# Mutating an antibody against a HARE-type HTH protein

The target is an HTH HARE-type domain-containing protein from the Parcubacteria group, possibly just one domain of it. Its site is mostly helical, with a short strand and adjoining loops.

Target sequence: MTKKLSFSDAAYEILRQTNEALSSVELVDIALLKGLIETKGKTPEATMWSVLYLEGQRNGTKSRFILIGKDKWALSEWGKETIQVEIEKYNKDTQEIQLKI

The binder is an antibody Fv with a heavy chain (HC) and a light chain (LC), each numbered sequentially rather than by an antibody scheme.

Starting design: VH: DVQLQESGPSLVKPSQTLSLTCSVTGDSVSSGLWSWIRKFPGNRLEYMGFVIHGDETYYNPSLKSRISITRDTSKNQYYLDLNSVTTEDTATYYCANPLYEYWGQGTLVTVSA VL: DIVLTQSPATLSVTPGNSVSLSCRASQSIEFFLHWYQQKSHESPRLLIKYARVLESGIPSRFSGSGSGTDFTLSINSVETEDFGMYFCQQSVILPYTFGGGTKLEIK

The predicted pose of the binder on its target:
């Protein structure tokens, strides 16, 4: 029986384990599946997004989280080069979706 | 395909409140971050603040308690109120989230007696 | 607030030549620097995000480099549609701030 985590701590654990950028929707889904969090509202993905964003702004360059697209989150501890590669992958994926008319 | 459009008065008198509306299509203001940015004569850009899920806000300290940013999720709009304006508040105002390429067209607001 | 200093203020160039625009931060912003283009009577257009990542739809003649406090936007073989204002912006410490801009104009 694991103790429930905050949204940001759950996101950190998930990103550390998956080692790939994930959306707030994906983070909530995984966190609920793993029993790491419990939802108290009707829009937990919006809560996740704002929690991660505001924690980042409070901590500046010491933030654990980096937003690399509209809704894709990375860990700062992955390092600059890894994060820039993830941003490039996000741009390619977004460009491919836009070309599918 | 997200579009933002500013609306409101183009002329405001000193000491009045500047009120602008941003209408959003293609995305919902109920999630994410929704900002106001202004550009002064002479090309200086200033980030004014944002509203986020749960109606949490951030305001640039340079605006001192004159600013309020709110949203109405049922209309899919968010708003800027800037109190006690002076001629120094003359600027083009944008609703925007610049990191996602969400920018409105901009609306010029002139503060003049 | 983090001050972003752009230089030069104005850069005159003949189309076909290459240019570099500078942005310097008052303290380290790591790679959280973004470049925008703004033409007369238009909204800003994102060109480069996170110092070096080209935004979708932006021509490959644009590139970005740098980290920490010193950043460069490069335009290889300037085209006539490239003339206008260029701004850098940091997204690491609120309030987010913009540089004063560089005007790119025809020589």
């Amino acid at each position: 029986m694991t103790k429930k985590l905050s949204f940001s701590d759950a996101a950190y654990e998930i990103l550390r384990q998956t080692n790939e950028a994930l959306s707030s929707v994906e983070l909530v889904d995984i966190a609920l599946l793993k029993g790491l969090i419990e939802t108290k509202g009707k829009t937990p993905e919006a809560t996740m997004w704002s929690v991660l964003y505001l924690e980042g702004q409070r901590n500046g360059t010491k933030s654990r989280f980096i937003l690399i697209g509209k809704d894709k989150w990375a860990l700062s501890e992955w390092g600059k080069e890894t994060i820039q590669v993830e941003i490039e992958k996000y741009n390619k994926d977004t460009q491919e979706i836009q070309l599918k008319i | 395909d997200v579009q933002l459009q500013e609306s409101g008065p183009s002329l405001v008198k000193p000491s009045q409140t500047l009120s602008l509306t941003c209408s959003v299509t293609g995305d919902s203001v109920s999630s994410g971050l929704w900002s106001w940015i202004r550009k002064f004569p002479g090309n200086r850009l200033e980030y004014m603040g944002f509203v986020i899920h749960g109606d949490e806000t951030y305001y640039n300290p340079s605006l001192k308690s004159r600013i309020s940013i709110t949203r109405d999720t049922s209309k899919n709009q968010y708003y800027l109120d800037l109190n006690s304006v002076t001629t120094e508040d003359t600027a083009t105002y944008y609703c925007a989230n610049p990191l996602y390429e969400y920018w409105g067209q901009g609306t010029l607001v002139t503060v003049s007696a | 607030d983090i001050v972003l200093t752009q230089s030069p203020a104005t850069l005159s160039v003949t189309p076909g030549n290459s240019v570099s625009l500078s942005c310097r931060a008052s303290q380290s912003i790591e790679f959280f620097l973004h470049w925008y283009q703004q033409k007369s009577h238009e909204s800003p257009r994102l060109l480069i995000k996170y110092a070096r990542v080209l935004e979708s739809g932006i021509p490959s003649r644009f590139s970005g480099s740098g980290s920490g406090t010193d950043f460069t936007l490069s335009i290889n073989s300037v085209e006539t549609e490239d003339f206008g204002m260029y701004f850098c912006q940091q997204s690491v410490i609120l309030p987010y701030t913009f540089g004063g801009g560089t005007k790119l104009e025809i020589k």

All structures and outcomes here are computed, and none is measured. Each variant is compared with the template, the best design so far. Residues marked HC or LC are the binder's, and all others are the target's.

## 1. What comes of Y to H at HC position 100, with F to L at LC position 31?

Predicted affinity falls sharply, and the model finds no reliable binding arrangement. In the template, HC Y100 lies against L67 and G69, and LC F31 against K80 and I83. Both replacements are smaller, but either could be responsible.

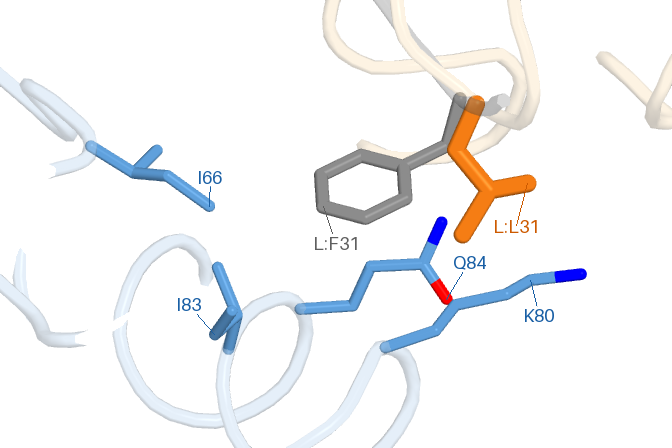
LC F to L at position 31, laid onto the template's pose near K80 and I83, with the old side chain gray, the new one orange and target residues blue. Throughout, dashed lines are the polar contacts of just the one model drawn; the text counts only contacts that most of the models share.

## 2. How about R to S at LC position 52, with L to Y at LC position 94?

This is a better predicted binder and becomes the template. LC S52 keeps a hydrogen bond to Q84 but gives up arginine's salt bridge with E88. LC Y94 only grazes Q57, which leucine lay against, while HC Y58 gains contact with L54 and Q57. These shifts do not clearly explain the gain, and neither mutation can be credited alone.

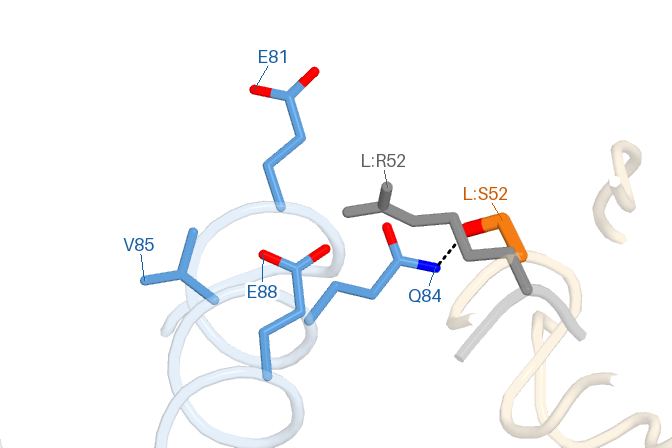
LC R to S at position 52, with Q84 and E88.

## 3. What does F to D at LC position 31 do?

The variant is far less likely to bind, by the model, and has no dependable pose. Phenylalanine rests against I83 and K80, whose side chain is largely hydrocarbon. Aspartate could in principle pair with the lysine's charge, but the result suggests that nonpolar coverage matters more here.

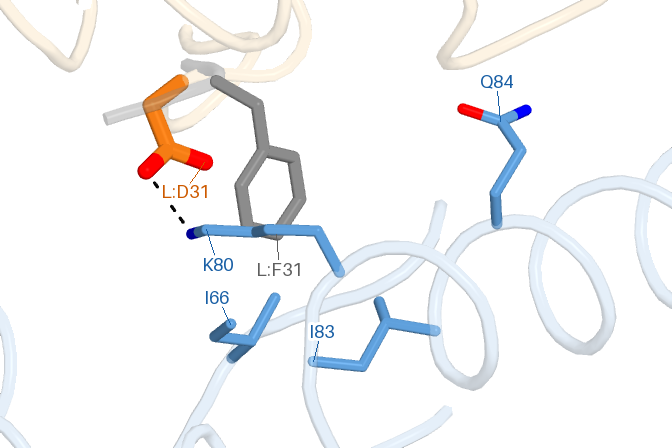
LC F to D at position 31, with K80 and I83.

## 4. What follows from F to N at LC position 31, with F to V at LC position 32?

The pair is predicted to be very harmful, leaving the docking uncertain. Two neighboring rings disappear, one from K80 and I83 and one from I66. The shorter side chains probably cannot cover this patch, though their effects cannot be separated.

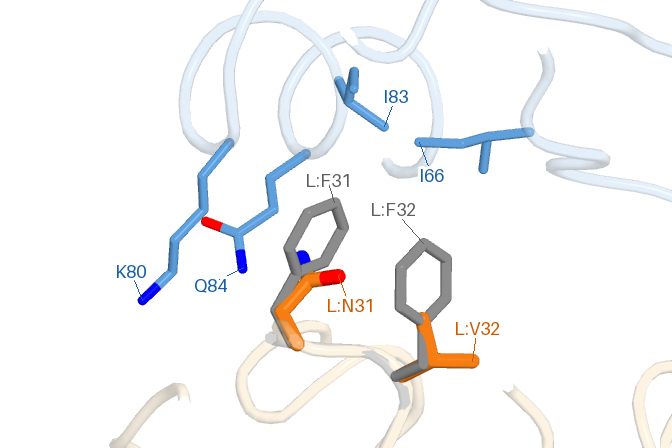
LC F to N at position 31 and F to V at position 32, laid onto the template's pose near I66, K80 and I83.

## 5. Does S to V at LC position 56 matter?

Predicted affinity stays about level, so the template stands. Valine settles against N91 and Q95, which serine hardly reaches. Extra nonpolar contact with these polar residues apparently adds little.

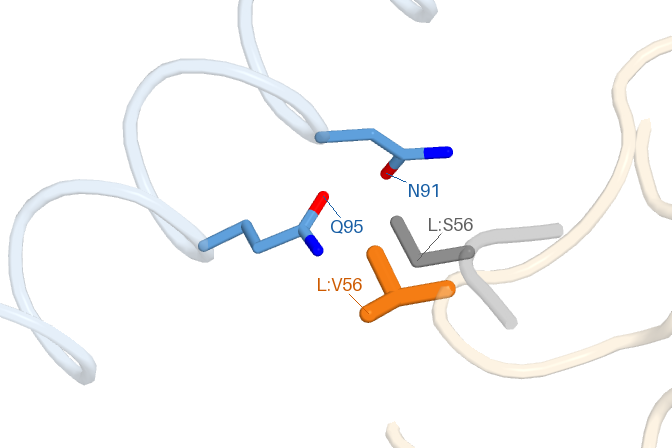
LC S to V at position 56, with N91 and Q95.

## 6. What about E to L at LC position 30, with F to S at LC position 31?

This is a much poorer predicted binder, with no trustworthy pose. LC E30 touches T61 in the template. Losing the ring beside K80 and I83 may be enough to explain the drop, so leucine's own effect is unknown.

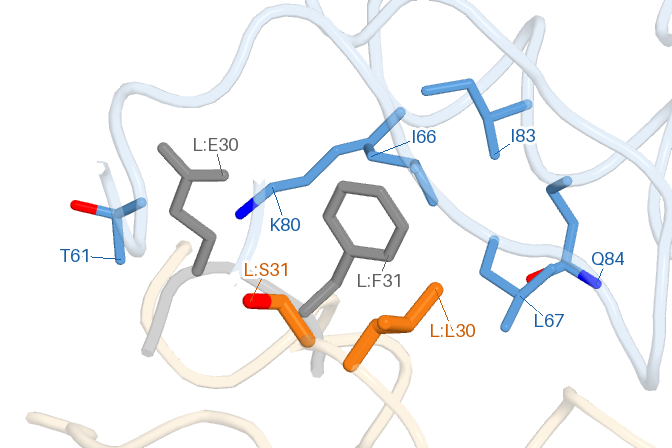
LC E to L at position 30 and F to S at position 31, with T61, K80 and I83.

## 7. What happens with Y to M at HC position 58?

The mutation is predicted to be harmless but no help, and is not kept. Tyrosine lies against L54 and Q57, whereas methionine merely brushes Q57. HC E56 and LC Y96 pick up contact with those two residues, which may compensate.

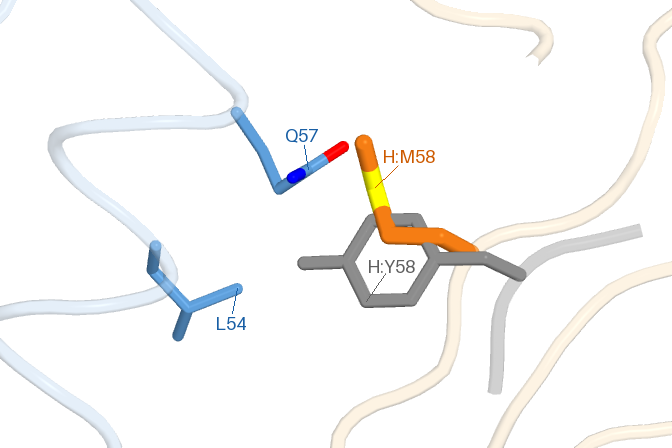
HC Y to M at position 58, with L54 and Q57.

## 8. And D to E at HC position 27, with Y to K at HC position 58?

Predicted affinity hardly moves, and the template stays. Glutamate preserves aspartate's salt bridge with K70. HC K58 still reaches Q57, and HC E56 takes over at L54, so a ring again seems optional here.

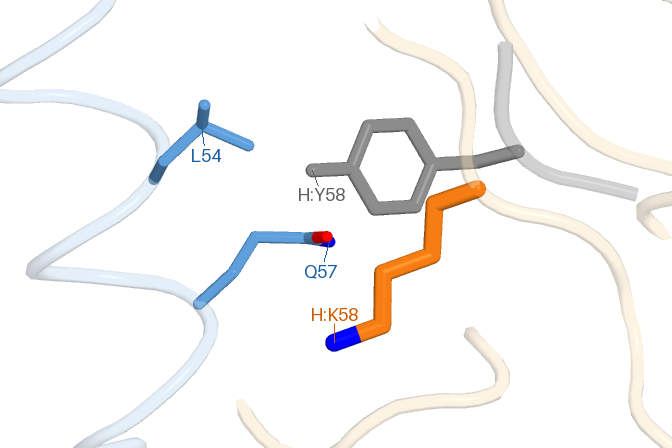
HC Y to K at position 58, with L54 and Q57.

## 9. What results from D to S at HC position 27, with F to D at LC position 32?

Predicted affinity falls steeply, and the model cannot place the antibody reliably. Serine removes the charge that pairs with K70, while aspartate puts a charge where a ring meets the nonpolar I66. Either could be costly.

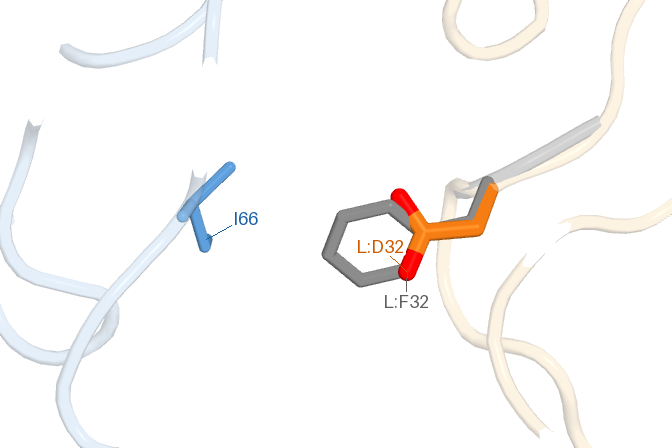
LC F to D at position 32, laid onto the template's pose beside I66.

## 10. What about F to Y at HC position 50, with Y to S at HC position 100?

The variant is about as likely to bind, by the model, and is not adopted. HC Y50 stays against Y53 and adds a hydrogen bond to Q57, while LC Y96 loses its own. HC S100 only skims K70, giving up tyrosine's contacts with L67 and G69, including a backbone hydrogen bond. Either that ring is dispensable or the two mutations offset each other.

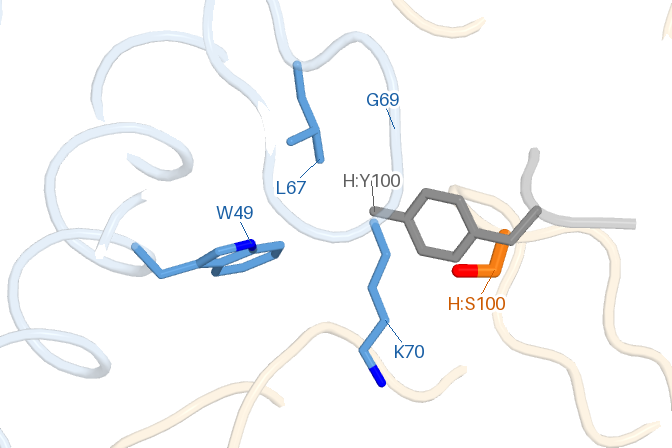
HC Y to S at position 100, with L67, G69 and K70.

## 11. How does F to S at LC position 31 fare with S to H at LC position 52?

Together they are predicted to be very harmful, and no credible pose emerges. Histidine replaces a serine that hydrogen-bonds to Q84. The ring against K80 and I83 is also gone, as in earlier steep drops, so histidine cannot be judged separately.

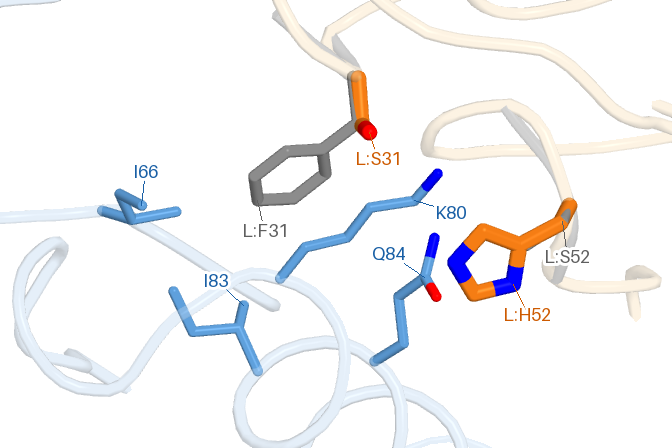
LC F to S at position 31 and S to H at position 52, laid onto the template's pose near K80, I83 and Q84.

## 12. What comes of S to M at HC position 31, with L to A at HC position 33?

Predicted affinity rises, and this variant becomes the template. Serine makes no consistent contact, but the long, flexible methionine reaches E45, A46, W49 and D71. HC A33 touches both W49 and Y53, where leucine meets only Y53. The pair may fit around W49 more snugly, though neither mutation is tested alone.

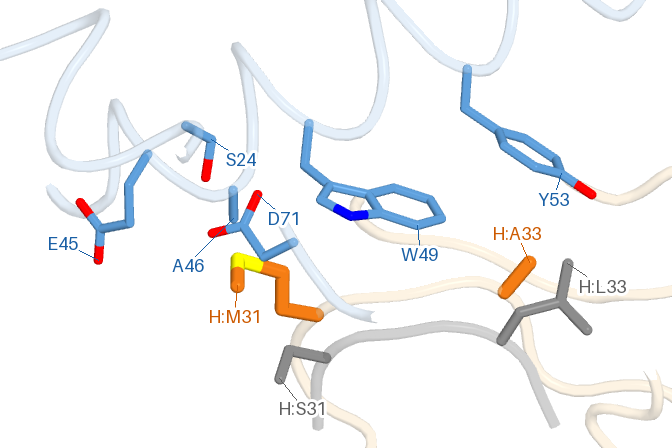
HC S to M at position 31 and L to A at position 33, with A46, W49, Y53 and D71.

## 13. What does D to E at HC position 27 do alongside Y to E at HC position 58?

This is a poorer predicted binder, so the template holds. HC E27 keeps the salt bridge with K70. HC E58 and HC E56 both form salt bridges with the target's R58, but tyrosine's contacts with L54 and Q57 vanish. Since HC E27 appears in an earlier neutral variant, HC E58 is the likelier cause. Methionine and lysine are tolerated there, so the negative charge may be the trouble, though the contacts do not settle it.

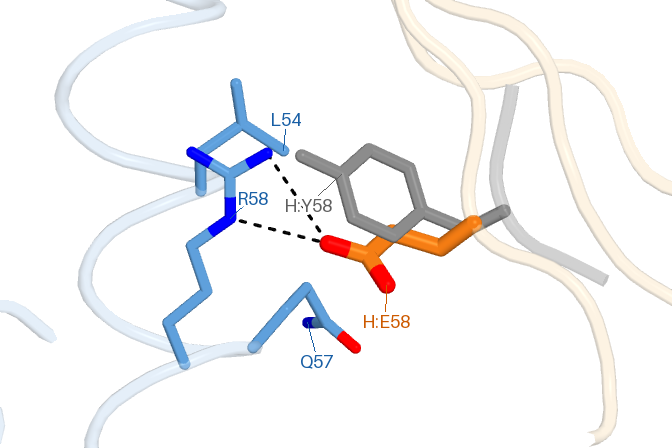
HC Y to E at position 58, with L54, Q57 and R58.

## 14. What is the effect of F to Y at LC position 32?

The mutation is predicted to be helpful and is carried forward. The ring still lies against I66, and the added hydroxyl has no evident partner. Elsewhere, LC Y94 gains a hydrogen bond to Y53 and other contacts shift, so the benefit may come from slight reseating of the antibody.

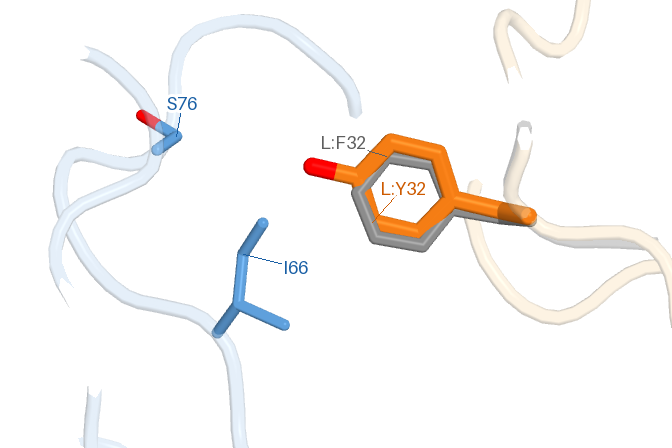
LC F to Y at position 32, with I66 and S76.

## 15. What happens with I to F at HC position 52?

The variant is much less likely to bind, by the model, and is dropped. Isoleucine nestles against W49, S50 and L54, while phenylalanine touches only S50. HC M31 also loses A46, and HC F50 and HC E56 lose L54. The rigid ring is probably too bulky for this spot on the helix.

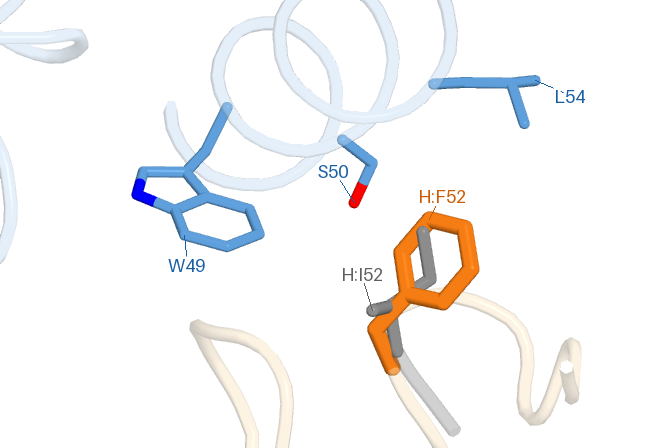
HC I to F at position 52, with W49, S50 and L54.

## What does this target want from a binder?

The best design is variant 14, a far better predicted binder than the start. It carries HC M31 and A33, and LC Y32, S52 and Y94.

Final design: VH: DVQLQESGPSLVKPSQTLSLTCSVTGDSVSMGAWSWIRKFPGNRLEYMGFVIHGDETYYNPSLKSRISITRDTSKNQYYLDLNSVTTEDTATYYCANPLYEYWGQGTLVTVSA VL: DIVLTQSPATLSVTPGNSVSLSCRASQSIEFYLHWYQQKSHESPRLLIKYASVLESGIPSRFSGSGSGTDFTLSINSVETEDFGMYFCQQSVIYPYTFGGGTKLEIK

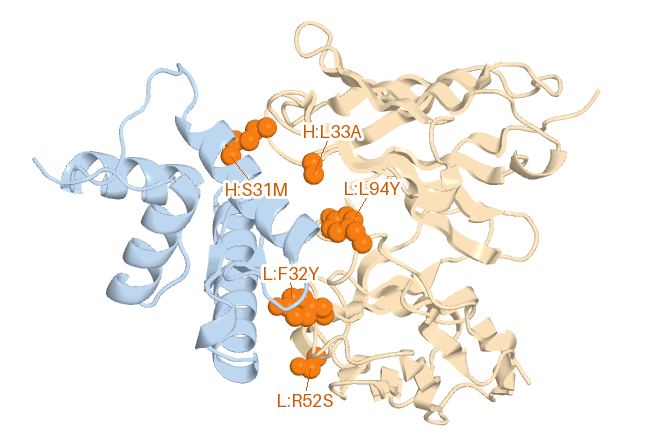
The final complex, target in pale blue and binder in pale orange, with side chains that differ from the start as orange spheres.

The predictions favor covering two largely nonpolar patches. Around I66, K80 and I83, they favor aromatic rings: phenylalanine at LC position 31 and tyrosine at LC position 32. Around W49, Y53 and L54, they favor a compact, branched isoleucine at HC position 52, along with the pairing of a long methionine at HC position 31 and a small alanine at 33.

Polar contacts accompany these patches, including HC D27 with K70 and LC S52 with Q84, though their individual worth is untested. LC position 56 accepts serine or valine, and HC position 58 accepts tyrosine, methionine or lysine.

The predictions argue against smaller or charged replacements for the two LC rings, phenylalanine at HC position 52, and probably glutamate at HC position 58. On this target, an added salt bridge does not guarantee higher predicted affinity.